Interviewer: The target is 6,7-dimethyl-8-ribityllumazine synthase from Cutibacterium acnes: MSSRTTLGLSAPDLSGLDGSGLKVAVVAAQWHGTVMTGLLDGALRGLVDSGVHDPAVIRVPGSFELPVACASLADHFDALVALGVIIRGGTPHFDYVCDAATRGITDVAVRTKTPIGFGILTCDDEAQALDRAGLEGSHEDKGYEAAQAAIATLTALSTALASGPS

The starting minibinder is: SSYYELSDEDFDILMQAQIYAFAKAAEINPNAFGFEGLSAEDFESAYADMYDYMREHGASEEFLAFFADFAAEEVEEYKQNQ

Modelled complex:
């Protein structure tokens, strides 16, 4: 059993997840390249820590395209991880993009019954986004968390459905 | 600004418009995913297709005006990243 406090960081210990044999896609927006690099690297670390081998990485222009991309991919993967960043000062359409991305990802996950790790940052400014992106000096690692949440959800559902009707 | 949300009707129409546009993009580039690899002209056409779809399916005038402005910025960003 690993110590969760050895490095002075507070994070869930999900090291017991077994993602081996799972097909996972990471769907990542391109806008805000430094933040997105942190989110993507974090998600890939989270998947590796969960035993997921060779996740597909698919890029879309921005967070607005994440729901339809996830909808198109859901039939081909066991789980998805959606990564994006929306910054209030970076778009005059902040409220619409946040609403579309959040409701869209939720709608896709429910309609397709596919776990989607939610790694879409909605921030007031870039400094806040950088702080959540798992970069050097960041206080949060939201890409990592999103990846592990996706695998934890899939594992729980797969266990439950293995005892189901057919 | 921070409290306005899409209506359920506008949201549903938007999702269908995006699916429609993705399907048309796949006709242009069947070996790619979504809008990947589109020329700037074809990317702009995809957003125009979404707008036309939403207008024809009854999206609110407020949302259509937002979408037109949003699409113009997305197309410009796409051109700058080509």
């Amino acid at each position: 059993m690993s110590s969760r406090t050895t490095l002075g960081l507070s994070a869930p210990d999900l090291s017991g997840l077994d993602g081996s044999g799972l097909k996972v896609a990471v769907v990542a927006a391109q806008w805000h390249g430094t933040v997105m690099t942190g989110l993507l690297d974090g998600a890939l670390r989270g998947l590796v820590d969960s035993g997921v081998h060779d996740p597909a990485v698919i890029r879309v222009p921005g967070s607005f395209e994440l729901p339809v991309a996830c909808a198109s991919l859901a039939d081909h993967f066991d789980a998805l991880v959606a990564l994006g960043v929306i910054i209030r000062g970076g778009t005059p359409h902040f409220d619409y993009v946040c609403d579309a991305a959040t409701r869209g990802i939720t709608d896709v996950a429910v309609r397709t019954k596919t776990p989607i790790g939610f790694g879409i940052l909605t921030c007031d400014d870039e400094a806040q986004a950088l702080d959540r992106a798992g970069l050097e000096g960041s206080h949060e690692d939201k890409g990592y968390e999103a990846a592990q949440a996706a695998i934890a959800t899939l594992t729980a559902l797969s266990t439950a459905l293995a005892s189901g009707p057919s | 600004s921070s409290y306005y949300e899409l209506s359920d009707e506008d949201f549903d129409i938007l999702m269908q418009a995006q699916i429609y546009a993705f399907a048309k993009a796949a006709e242009i580039n069947p070996n790619a995913f979504g809008f990947e690899g589109l020329s700037a002209e074809d990317f702009e056409s995809a957003y125009a297709d979404m707008y036309d779809y939403m207008r024809e399916h009854g999206a609110s005038e407020e949302f259509l005006a937002f979408f037109a402005d949003f699409a113009a910025e997305e197309v410009e960003e796409y051109k700058q990243n080509q």

Designer: All structures and changes in binding here are predictions, not measurements.

Interviewer: The first trial is F70N. What does the binder's F70 touch?

Designer: From helix 3, it rests against the target's F64, H93 and V97. With the edit, predicted affinity is lower, and the model cannot place the binder reliably. A small polar amide probably cannot replace the ring on this largely hydrophobic patch.

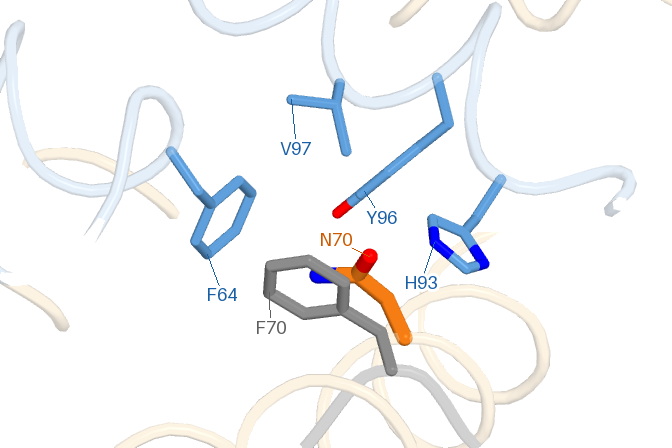
F70N beside the target's F64, H93, Y96 and V97, with the old side chain gray, the new one orange and target residues blue. Here and below, any dashes link polar atoms that lie close in one sampled model; a bond that most other predictions lack is treated as absent in the text.

Interviewer: What about E5R, S7E and F11W together?

Designer: In the opening loop, E5 and S7 only graze the target's D99 and R103, respectively, while F11 in helix 1 lies against its R103 and G104. This variant is less likely to bind, by the model, and its placement is uncertain. Tryptophan might be too bulky, but no single edit can be blamed.

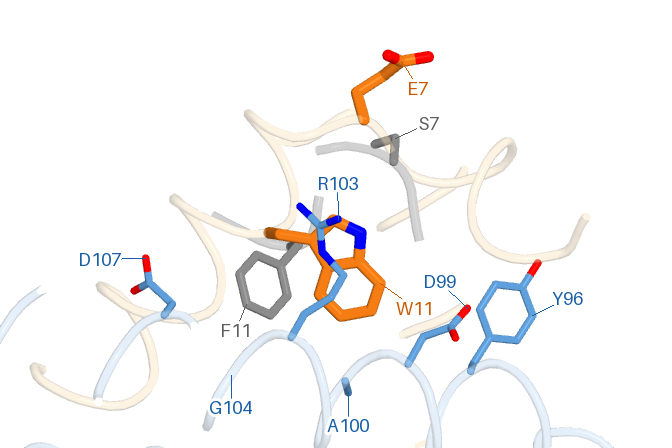
F11W and S7E near the target's D99, R103, G104 and D107.

Interviewer: And F70M?

Designer: It replaces the ring touching the target's F64, H93 and V97. Predicted affinity drops, with no dependable binding position. Methionine is hydrophobic but flexible, so hydrophobicity alone seems insufficient.

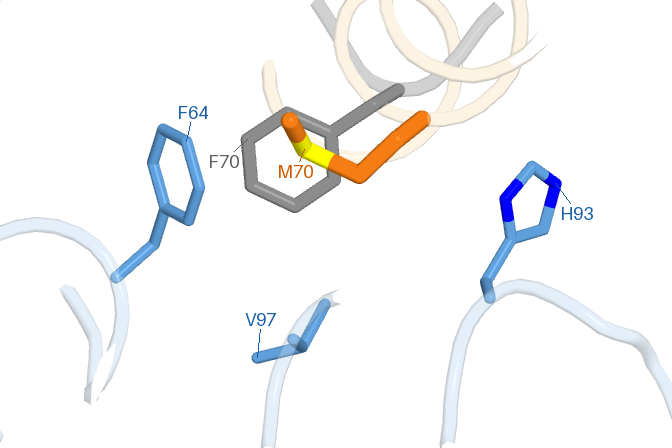
F70M with the target's F64, H93 and V97.

Interviewer: What happens with Y47H?

Designer: Y47, in helix 2, hydrogen-bonds to the target's E65. The model rates the variant less likely to bind and settles on no clear arrangement. Histidine may be too short to reach that carboxylate.

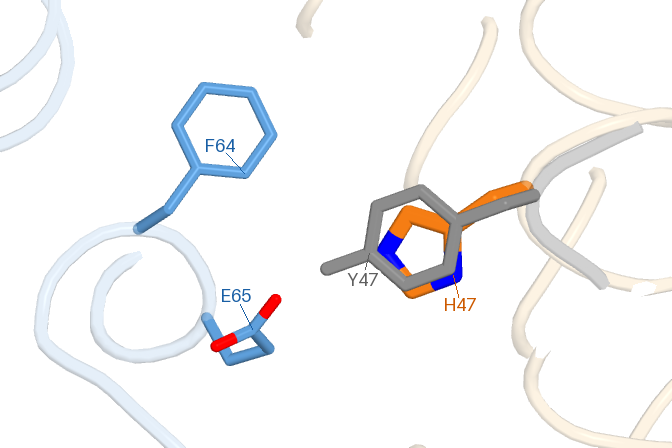
Y47H with the target's F64 and E65.

Interviewer: How does F70L fare?

Designer: Leucine replaces the same ring by the target's F64, H93 and V97. Predicted affinity is lower, and the complex is again uncertain. With asparagine, methionine and leucine all falling short, the site seems to need a broad aromatic face. The starting design remains the parent sequence.

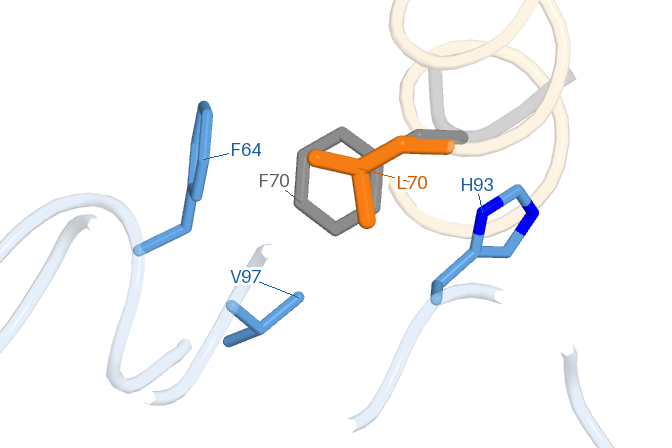
F70L with the target's F64, H93 and V97.

Interviewer: What does E74R do?

Designer: E74, in helix 3, sits near the target's E65, another negative charge. Predicted affinity is much higher, and this becomes the parent sequence. R74 forms a salt bridge with E65 and lies against the target's W31 and F64, likely turning repulsion into attraction while adding contact. Elsewhere, the binder's Y47 reaches F64 and its Y78 reaches P61, though its Q18 loses a hydrogen bond and its F43 and F67 lose contacts.

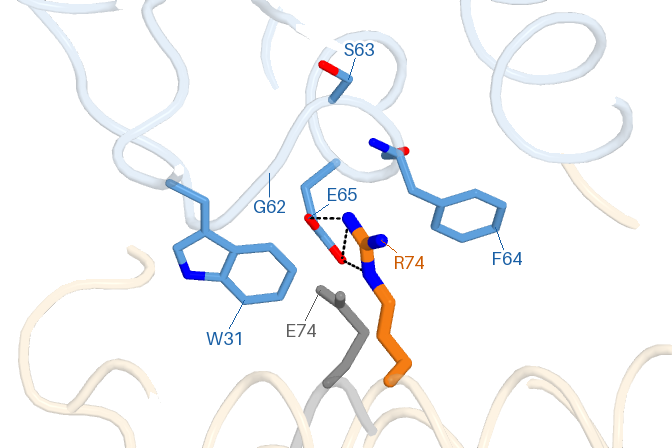
E74R with the target's W31, F64 and E65.

Interviewer: Next is I19E.

Designer: I19, in helix 1, touches the target's A71. The edit makes the design more likely to bind, by the model, so it is kept. E19 pairs with the target's R111, and the binder's D69 gains a hydrogen bond to the target's H93. The salt bridge plausibly outweighs a small hydrophobic contact.

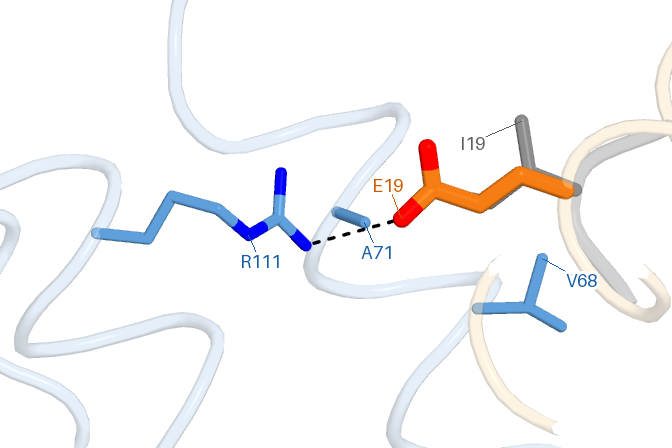
I19E with the target's V68, A71 and R111.

Interviewer: And F35R?

Designer: F35, in a binder loop, covers the target's V60, P61, E65 and V68. Predicted affinity falls sharply. Arginine makes no lasting contact, even with E65 available, and the binder's F33 shifts from the target's S72 to V68. The ring probably anchors this loop on a mostly nonpolar surface, which suits a charge poorly.

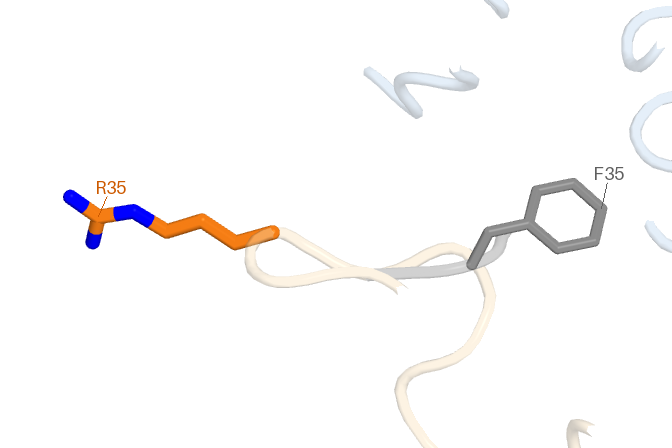
F35R, with the old binder overlaid on the new pose and no target residue close enough to draw.

Interviewer: What about R74N?

Designer: R74 bridges to the target's E65 and touches its W31 and F64. By the model, the variant is less likely to bind. N74 retains only W31, presumably lacking both the charge and the reach for the rest.

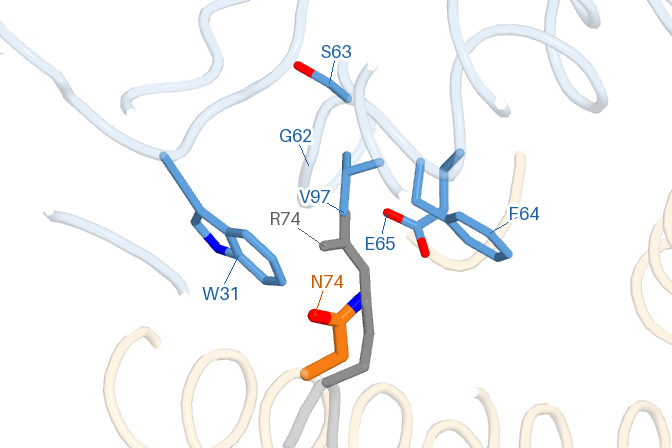
R74N with the target's W31, F64 and E65.

Interviewer: And R74I?

Designer: It replaces the same arginine, next to the target's W31, F64 and E65. Predicted affinity is far lower. I74 keeps only W31, while the binder's F35 loses the target's P61 and its Y78 loses W31. Beyond removing the salt bridge, a branched, nonpolar side chain may unsettle its neighbors.

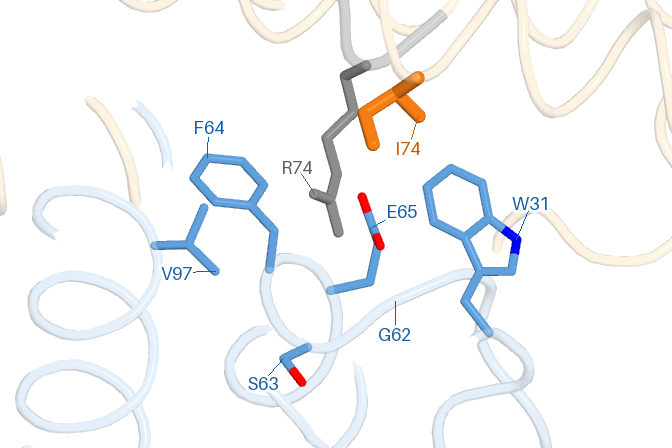
R74I with the target's W31, F64 and E65.

Interviewer: What if R74E restores the original residue?

Designer: That exchanges the partner of the target's E65, also touching its W31 and F64, for an acid. Predicted affinity goes down. E74 touches W31 but faces a like charge again. Isoleucine costs more, so charge alone cannot explain this position. R74 stays.

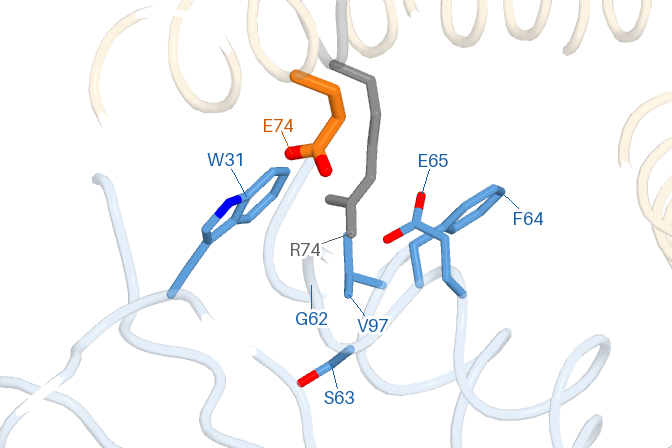
R74E with the target's W31, F64 and E65.

Interviewer: How does F66I turn out?

Designer: F66, in helix 3, nestles against the target's H93 and Y96. The design becomes much less likely to bind, by the model. I66 merely brushes H93, suggesting that a flat ring is needed to span both aromatic residues.

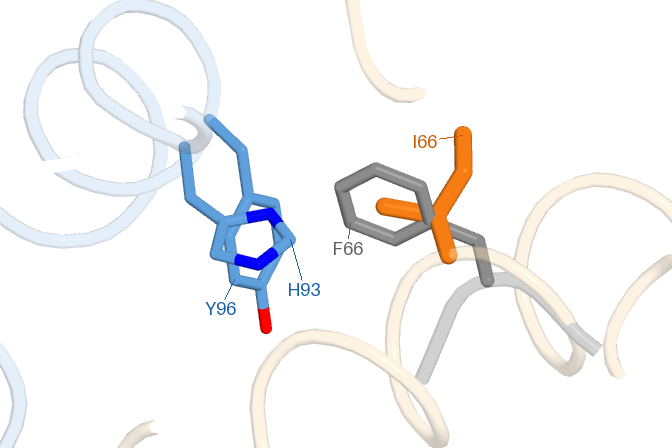
F66I with the target's H93 and Y96.

Interviewer: What about Q18M?

Designer: Q18, in helix 1, contacts the target's F64 and V68. Predicted affinity rises, and the edit joins the parent sequence. M18 touches the same residues, while the binder's L14 gains the target's Y96 and its M15 loses G104. Glutamine's hydrogen bond to the F64 backbone is already absent in the parent sequence, so a nonpolar chain of similar length probably suits these neighbors better.

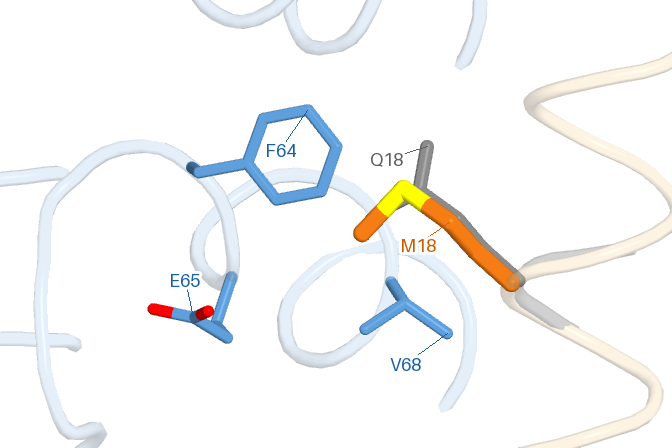
Q18M with the target's F64, E65 and V68.

Interviewer: And L6I, F63H and E73D together?

Designer: L6, in the opening loop, touches the target's Y96 and makes a backbone hydrogen bond with its R103. In helix 3, F63 also touches Y96, and E73 hydrogen-bonds to the target's H93. This combination is more likely to bind, by the model, and is carried forward. The old contacts persist, while I6 adds the target's A100, H63 adds a hydrogen bond to Y96, and D73 adds the target's P92. Any of these might help, but this trial cannot separate them.

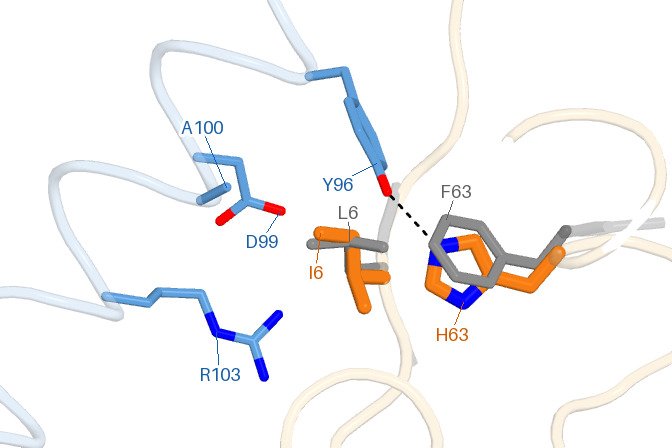
L6I and F63H near the target's Y96, A100 and R103.

Interviewer: What does I6L do?

Designer: I6 touches the target's Y96 and A100, with the backbone bond to R103. Predicted affinity is essentially unchanged, and the parent sequence stays. L6 loses only A100, so the previous gain probably comes from F63H, E73D or both.

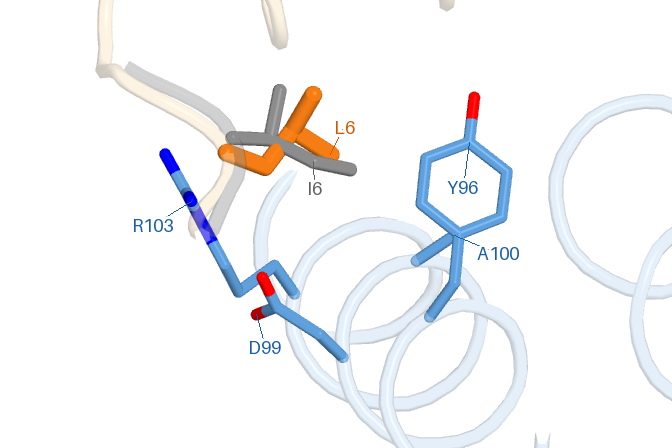
I6L with the target's Y96, A100 and R103.

Interviewer: Which design is best overall?

Designer: The one carrying L6I, Q18M, I19E, F63H, E73D and E74R, with predicted affinity much higher than at the start: SSYYEISDEDFDILMQAMEYAFAKAAEINPNAFGFEGLSAEDFESAYADMYDYMREHGASEEHLAFFADFAADRVEEYKQNQ

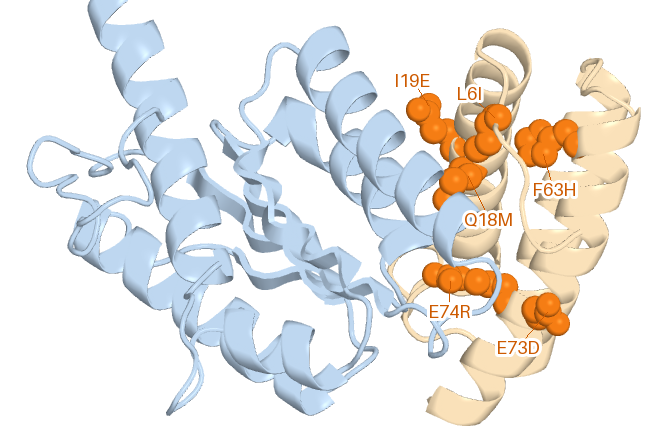
The final complex, with the target pale blue, the binder pale orange and side chains that differ from the start as orange spheres.

Interviewer: What does this target want from a binder?

Designer: The predictions favor aromatic rings at binder positions 66 and 70, against the target's surface of F64, H93, Y96 and V97, and at 35, over its P61 and V68. They favor methionine at 18, beside the target's F64 and V68, and tyrosine at 47, reaching its E65. Charges work best with a partner: the binder's R74 with the target's E65, and its E19 with R111. The binder's H63 and D73 are favored as a pair, while position 6 accepts leucine or isoleucine.

The predictions argue against nonaromatic replacements at binder positions 35, 66 and 70, histidine at 47, and a shorter or acidic side chain at 74.